Designing a minibinder against a HigA family antitoxin

One arginine stood out in this site. It sat on a helix of the target, a HigA family addiction module antitoxin from an uncultured Roseobacter species, and it met both hydrophobic and acidic side chains of our 70-residue starting binder.

Here is the target: MIALANPRHPREILSVEFIDKMKLTSKSVADSVFLAEDDIESIIAGTIDFTADLALRLSAFFGTTPDFWTALQQSYDLSLVRGNDRLQAKLGRIVPTMAIDIQRSTPY

And here is the starting binder: QSLLDLFRSSARELRELIREYERMEGRAKSPEQYRIYKRFRRILKEFLEALEEEEEEEEEEEEEEEEEEN

Predicted starting complex, target first:
Amino acid sequence: MIALANPRHPREILSVEFIDKMKLTSKSVADSVFLAEDDIESIIAGTIDFTADLALRLSAFFGTTPDFWTALQQSYDLSLVRGNDRLQAKLGRIVPTMAIDIQRSTPY
Amino acid sequence: QSLLDLFRSSARELRELIREYERMEGRAKSPEQYRIYKRFRRILKEFLEALEEEEEEEEEEEEEEEEEEN
């Protein structure tokens, strides 16, 4: 449960460090990158993830490299895994597909 | 162990990206462009430091386990 240095979610980077700091709006960004305003709002609200498509559009508009956004997303996702003891316990209980196939698909 | 490998791989990728932004800063054509690239690099460094802290904690746990088994 110790997440001493959780990075900010990339949606927070987009909203705080880019949109707000440059005094833009979700609509103006969406128009500039040929997305619907709702798409930008959904990303900021955290209901959809950063995709390669989004990373390319944002990089072209804001002047980052494309991997800026995907690297932030990957780093954030990894930071959540270490503190997730429930996930680690469940991983030990996943049966590899070859073991399942051997046990269940050998009628003869 | 595979989690430590993932942290190391992601951290290596971030370090390479940070170096790329350092080069972009050195080629910046205006003070504004320099400040923007520097800001992007600082954001990347924030994420790298978090991964490095996770990596360090994982290594310490492995070291402690080895000492306790003696």
């Amino acid at each position: 449960m110790i997440a001493l240095a959780n990075p900010r979610h990339p949606r927070e980077i987009l909203s705080v460090e880019f949109i707000d700091k440059m005094k833009l709006t979700s609509k103006s960004v969406a128009d500039s990158v040929f997305l619907a305003e709702d798409d930008i709002e959904s990303i900021i609200a955290g209901t959809i993830d950063f995709t390669a498509d989004l990373a390319l559009r944002l990089s072209a508009f804001f002047g980052t490299t494309p991997d800026f956004w995907t690297a932030l997303q990957q780093s954030y996702d990894l930071s959540l895994v270490r503190g997730n003891d429930r996930l680690q316990a469940k991983l030990g209980r996943i049966v590899p597909t070859m073991a399942i196939d051997i046990q269940r698909s050998t009628p003869y | 162990q595979s989690l430590l490998d993932l942290f190391r791989s992601s951290a290596r990728e971030l370090r390479e990206l940070i170096r790329e932004y350092e080069r972009m800063e050195g080629r910046a054509k205006s003070p504004e462009q320099y400040r923007i690239y520097k800001r992007f690099r600082r954001i990347l460094k924030e994420f790298l430091e978090a991964l490095e802290e996770e990596e360090e904690e994982e290594e310490e746990e492995e070291e402690e386990e080895e000492e306790e088994e003696n």

That arginine was the target's Arg82, and glutamates on the binder's second helix formed salt bridges with it. Further along, both binder helices covered a hydrophobic patch around the target's Phe68. Every structure and binding outcome here was computed, and none was measured. All mutations were in the binder, and each variant was compared with the parent sequence, meaning the best design up to that point.

When Leu14→Arg/Glu46→Gln/Glu57→Ala was introduced, the predicted verdict for binding was severe impairment. Leu14, on the first helix, had only grazed the target, while Glu46 and Glu57, on the second, had formed salt bridges with the target's Arg8 and Arg82. The variant had no reliable placement. Losing those charge pairs may have hurt, but the mutations could not be judged separately.

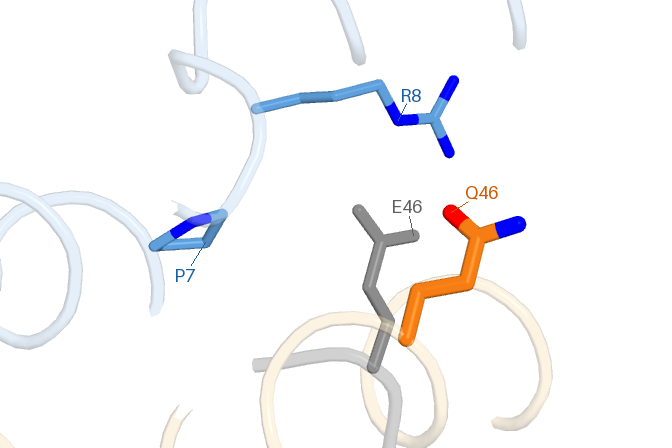
Glu46→Gln near the target's Pro7 and Arg8, overlaid on the parent's pose, with the old side chain gray, the new one orange and target residues blue. Dashes in these pictures mark polar contacts in a single prediction; a bond that most other predictions lack is treated as absent in the text.

For Glu20→Asp/Tyr21→Phe/Leu44→Met, predicted binding moved sharply downward, and no dependable complex emerged. On the first helix, Tyr21 had hydrogen-bonded to the target's Thr65, which phenylalanine's side chain cannot do, and aspartate kept Glu20's negative charge beside the target's Asp67. Leu44, on the second helix, had rested against the target's Phe68. Any of these mutations could have contributed.

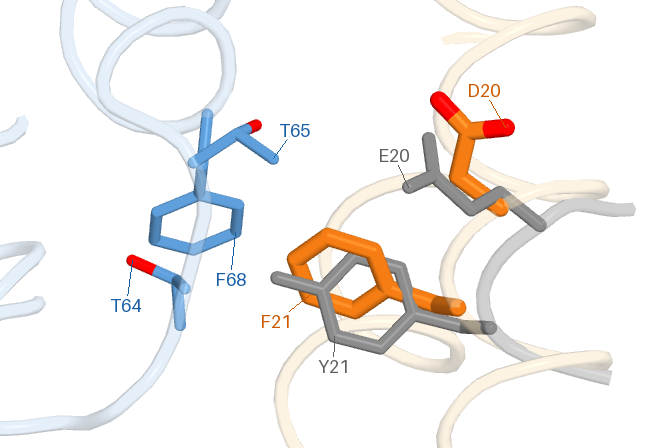
Tyr21→Phe and Glu20→Asp with the target's Thr64, Thr65 and Phe68.

Glu20→Tyr/Leu44→Phe/Glu46→Ala left the design a far weaker binder in the prediction, with an uncertain position on the target. It removed a likely repulsion from the target's Asp67, but also put a bulkier group where leucine had met the target's Phe68 and gave up the salt bridge to its Arg8.

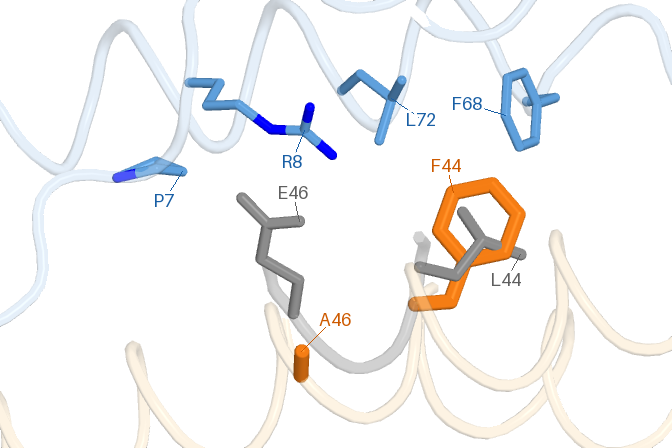
Leu44→Phe and Glu46→Ala, overlaid on the parent's pose, with the target's Pro7, Arg8, Phe68 and Leu72.

Judged against the parent sequence, the Phe47→Tyr variant's modelled hold was looser. The ring, on the second helix, still lay against the target's Pro7, Ile13, Leu72 and Ser75, and gained a hydrogen bond to the backbone of Arg8. However, the binder's Glu57, Glu58 and Glu61 lost their salt bridges to the target's Arg82. Perhaps making room for the hydroxyl shifted the helix.

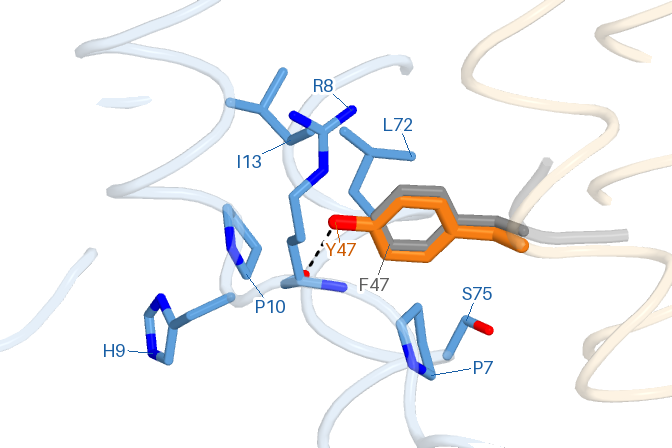
Phe47→Tyr among the target's Pro7, Arg8, Ile13, Leu72 and Ser75.

The Met24→Ser variant was predicted to perform far worse than the parent sequence. Methionine had reached from the first helix to the target's Thr65. Serine made no lasting contact, and the binder's Tyr21 also lost its packing against that threonine, suggesting that the long, nonpolar side chain supported this corner of the interface.

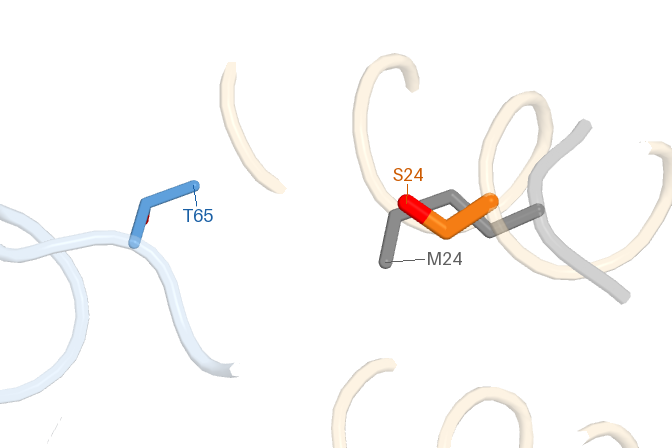
Met24→Ser beside the target's Thr65.

With Leu17→Asn/Glu46→Tyr/Glu61→Gln, the computed verdict was a large impairment. On the first helix, packing against the target's Asp67 gave way to hydrogen bonds from Asn17 to Thr65 and Asp67. On the second, Tyr46 leaned on the target's Pro7 instead of pairing with Arg8, and Gln61 hydrogen-bonded to Arg82 in place of a salt bridge. The new bonds apparently did not repay the lost charge pairs and packing, including the binder's Met24 contact.

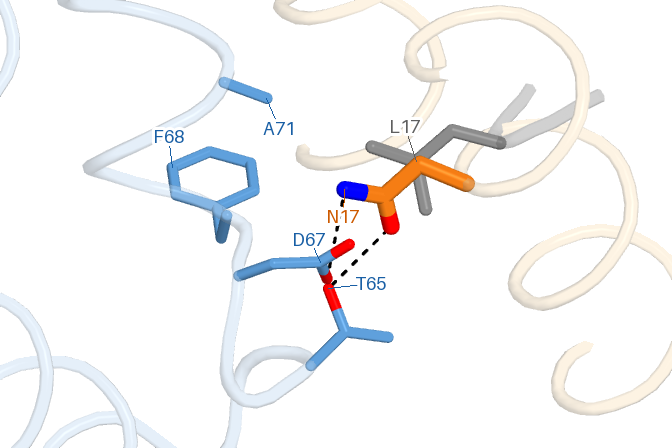
Leu17→Asn with the target's Thr65, Asp67, Phe68 and Ala71.

For Leu17→Trp alone, the direction of predicted binding was steeply downward. Leucine had fitted against the target's Asp67, whereas the tryptophan variant could not be placed with confidence. The large indole ring may have been too much for that space.

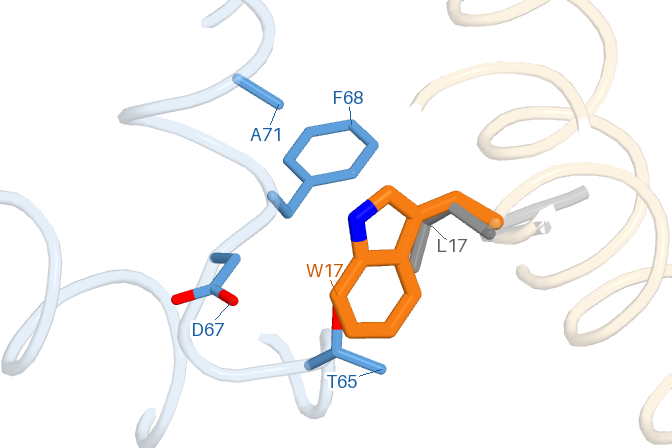
Leu17→Trp with the target's Thr65, Asp67, Phe68 and Ala71.

Tyr21→Glu made for a much weaker predicted binder, without a trustworthy pose. Tyrosine had combined hydrogen bonds to the side chain and backbone of the target's Thr65 with packing on Thr65 and Phe68. Glutamate probably suited this spot poorly because it put a charge beside a hydrophobic surface and offered no ring to cover it.

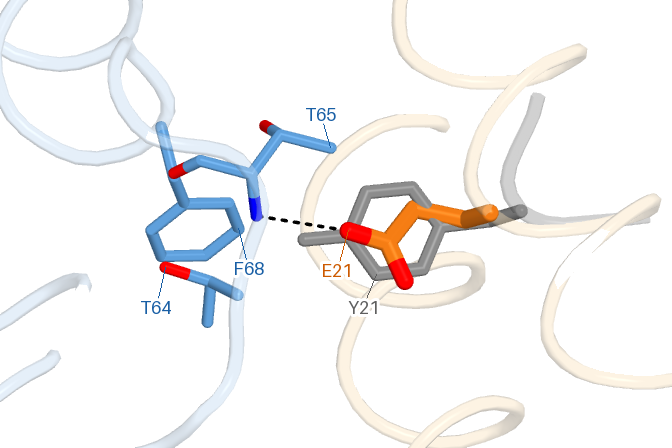
Tyr21→Glu with the target's Thr64, Thr65 and Phe68.

The Arg39→Val/Ala50→Asn/Leu51→Tyr variant had a looser computed hold than the parent sequence. All three positions lay on the second helix. Valine lost arginine's contact with the target's Lys21. Asn50 kept alanine's contact with the target's Pro7, lost Ala5 and gained a backbone hydrogen bond with Arg82, while Tyr51 settled against Ser75, which leucine had only brushed. Elsewhere, the binder's Met24 lost its contact and Glu57 and Glu58 their salt bridges, which may have outweighed the gains.

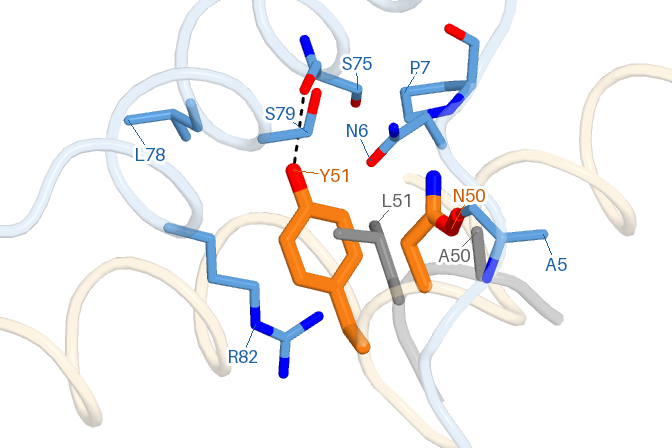
Ala50→Asn and Leu51→Tyr near the target's Ala5, Pro7, Ser75 and Arg82.

The Phe40→Leu variant performed worse than the parent sequence in the prediction. From the second helix, leucine touched the target's Phe18, Thr64 and Phe68, just as phenylalanine had, so the contacts did not explain the decline.

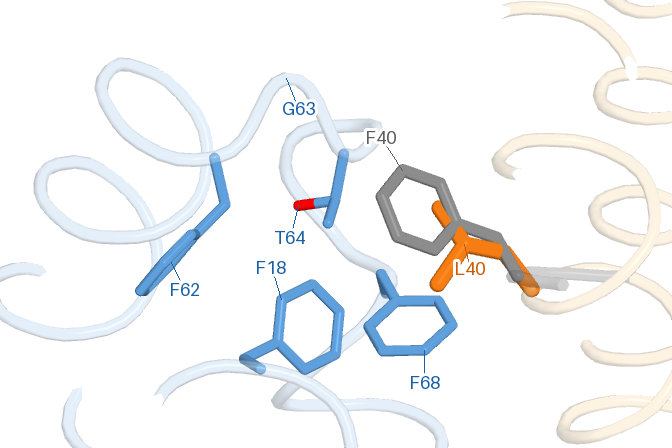
Phe40→Leu with the target's Phe18, Thr64 and Phe68.

When Ser10→Gln was introduced, the predicted verdict was improvement. Serine, on the first helix, had scarcely reached the target's Gln74, Ser75 and Leu78. Glutamine lay against them and hydrogen-bonded to Ser75 and the backbone of Ala71, although the binder's Phe40 lost touch with the target's Phe68. A longer side chain with a polar tip seemed to bridge the gap, and this variant became the parent sequence.

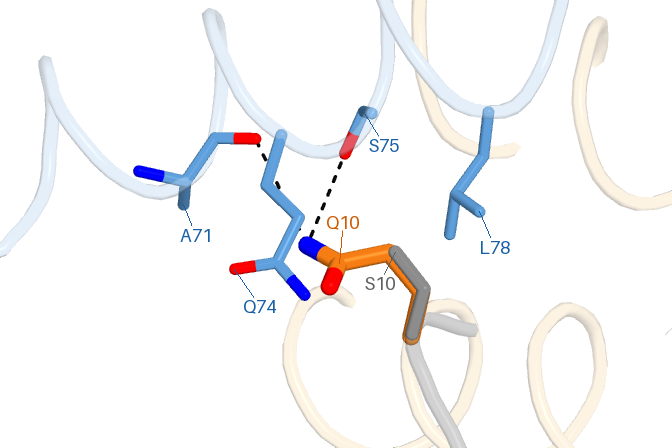
Ser10→Gln with the target's Ala71, Gln74, Ser75 and Leu78.

For Gln10→Leu, modelled binding went sharply downward. Leucine still touched the target's Gln74 and Ser75, but lost Leu78 and the hydrogen bonds to Ala71 and Ser75. Hydrophobic bulk appeared to be a poor substitute for glutamine's reach and amide group.

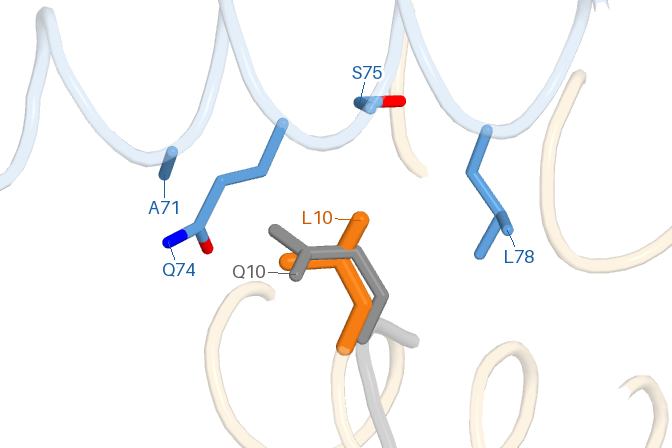
Gln10→Leu with the target's Ala71, Gln74, Ser75 and Leu78.

Phe47→Gln left the design a stronger predicted binder. Glutamine gave up the target's Ile13 but kept Pro7, Leu72 and Ser75, adding hydrogen bonds to Ser75 and the backbones of Arg8 and Leu72. The binder's Arg42 gained a salt bridge with the target's Glu17, though Glu46 came near that same acid and Gln10 lost its bond to Ser75. A flexible amide may have satisfied the pocket's polar groups more easily than the rigid tyrosine had. This mutation was carried forward.

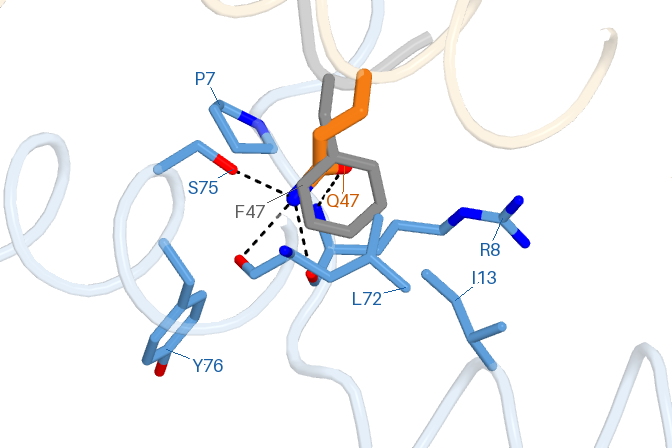
Phe47→Gln among the target's Pro7, Arg8, Ile13, Leu72 and Ser75.

Judged against that parent sequence, the Glu13→Thr/Phe40→Ala/Glu58→Gln variant's predicted hold was firmer. Glu13, on the first helix, had grazed the target's Gln74, and threonine made no persistent contact. Ala40 retained only the target's Phe68, while the binder's Arg39 now met Phe18 and its Ile43 regained Leu72. Gln58 traded a salt bridge for packing against the target's Arg82, and the hydrogen bond to its Ser75 passed from Gln47 back to Gln10. The helices may have settled differently, but no single mutation could take the credit. All three were kept.

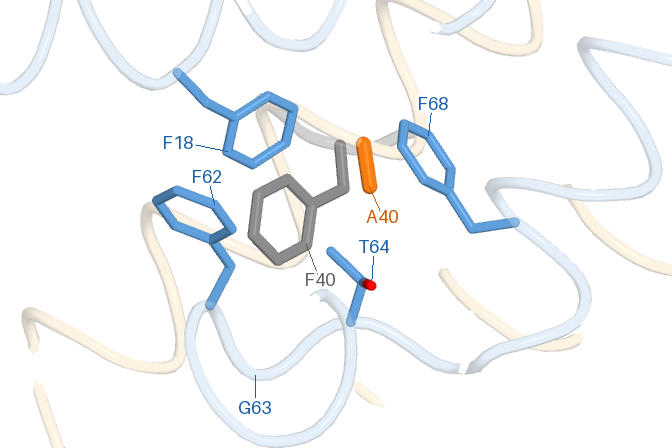
Phe40→Ala with the target's Phe18, Thr64 and Phe68.

The Gln10→Asn variant was expected to perform far worse than the parent sequence, and it had no convincing pose. Asparagine has the same amide but is one methylene shorter, so it plausibly fell short of glutamine's bonds to the target's Ala71 and Ser75.

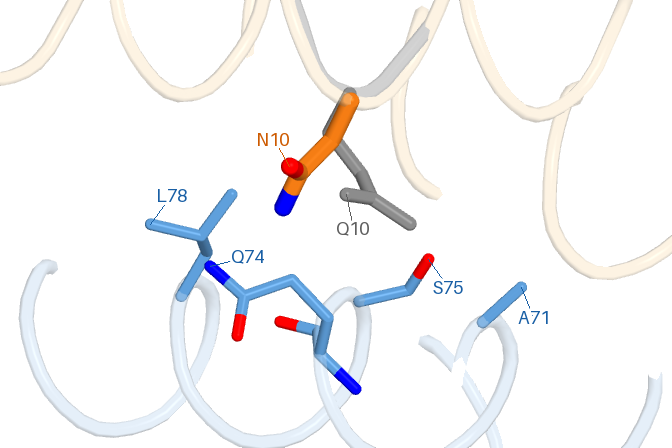
Gln10→Asn, overlaid on the parent's pose, with the target's Ala71, Gln74, Ser75 and Leu78.

With Phe7→Tyr/Leu14→Lys/Ile43→Phe, the computed verdict was severe impairment, and the binder's placement was unresolved. On the first helix, Phe7 had lain against the target's Leu78 and Arg82, and Leu14 had been marginal. Ile43, on the second, had nestled among the target's Ile13, Glu17, Phe18, Phe68 and Leu72. A ring might have crowded that space, though the added hydroxyl or charge could also have been responsible.

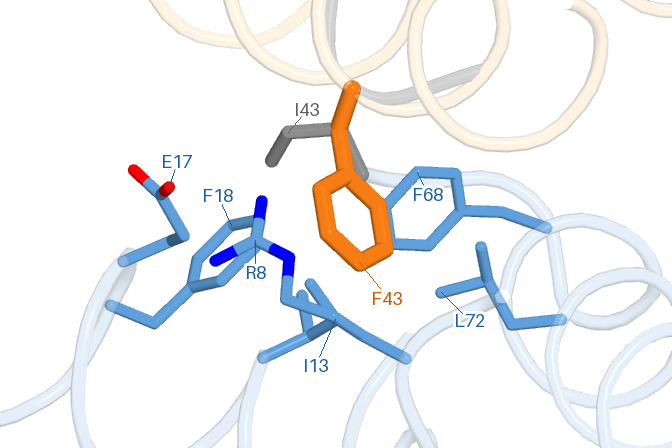
Ile43→Phe, overlaid on the parent's pose, with the target's Ile13, Glu17, Phe18, Phe68 and Leu72.

The best design overall therefore carried Ser10→Gln/Glu13→Thr/Phe40→Ala/Phe47→Gln/Glu58→Gln. It was predicted to bind far better than the starting design, with a confidently modelled interface.

Here is its sequence: QSLLDLFRSQARTLRELIREYERMEGRAKSPEQYRIYKRARRILKEQLEALEEEEEEQEEEEEEEEEEEN

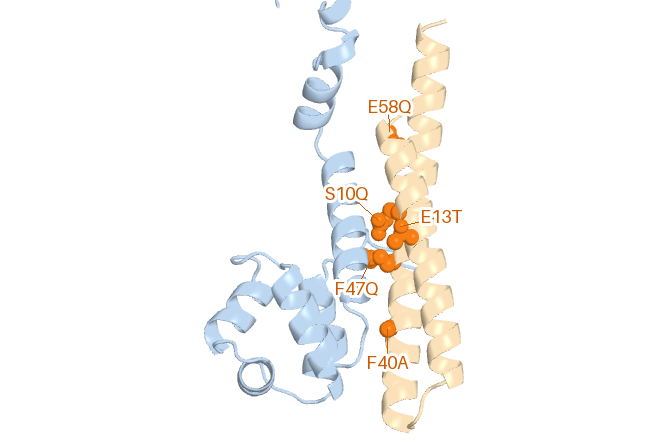
The whole final complex, with the target pale blue, the binder pale orange and side chains that differ from the start as orange spheres.

So what did this target want? The predictions favored glutamine at binder positions 10 and 47, flanking the target's Ser75 and reaching its backbone. Serine, leucine and asparagine did less well at 10, as did aromatic rings at 47. Near the target's Thr65 and Asp67, they favored a moderately sized hydrophobe at binder position 17, tyrosine at 21 and a long, nonpolar side chain at 24, and disfavored tryptophan, glutamate and serine there, respectively.

The best model also covered the target's Phe68 patch with Ala40, Ile43 and Leu44, its Leu78 with Leu6 and Phe7, and paired the binder's Glu46 with the target's Arg8, Arg42 with Glu17, and Glu57 and Glu61 with Arg82. Those choices were not isolated, and the salt bridge from binder position 58 was dispensable in its combination. Above all, the predictions argued against gaining a hydrogen bond at the expense of packing and charge pairs elsewhere.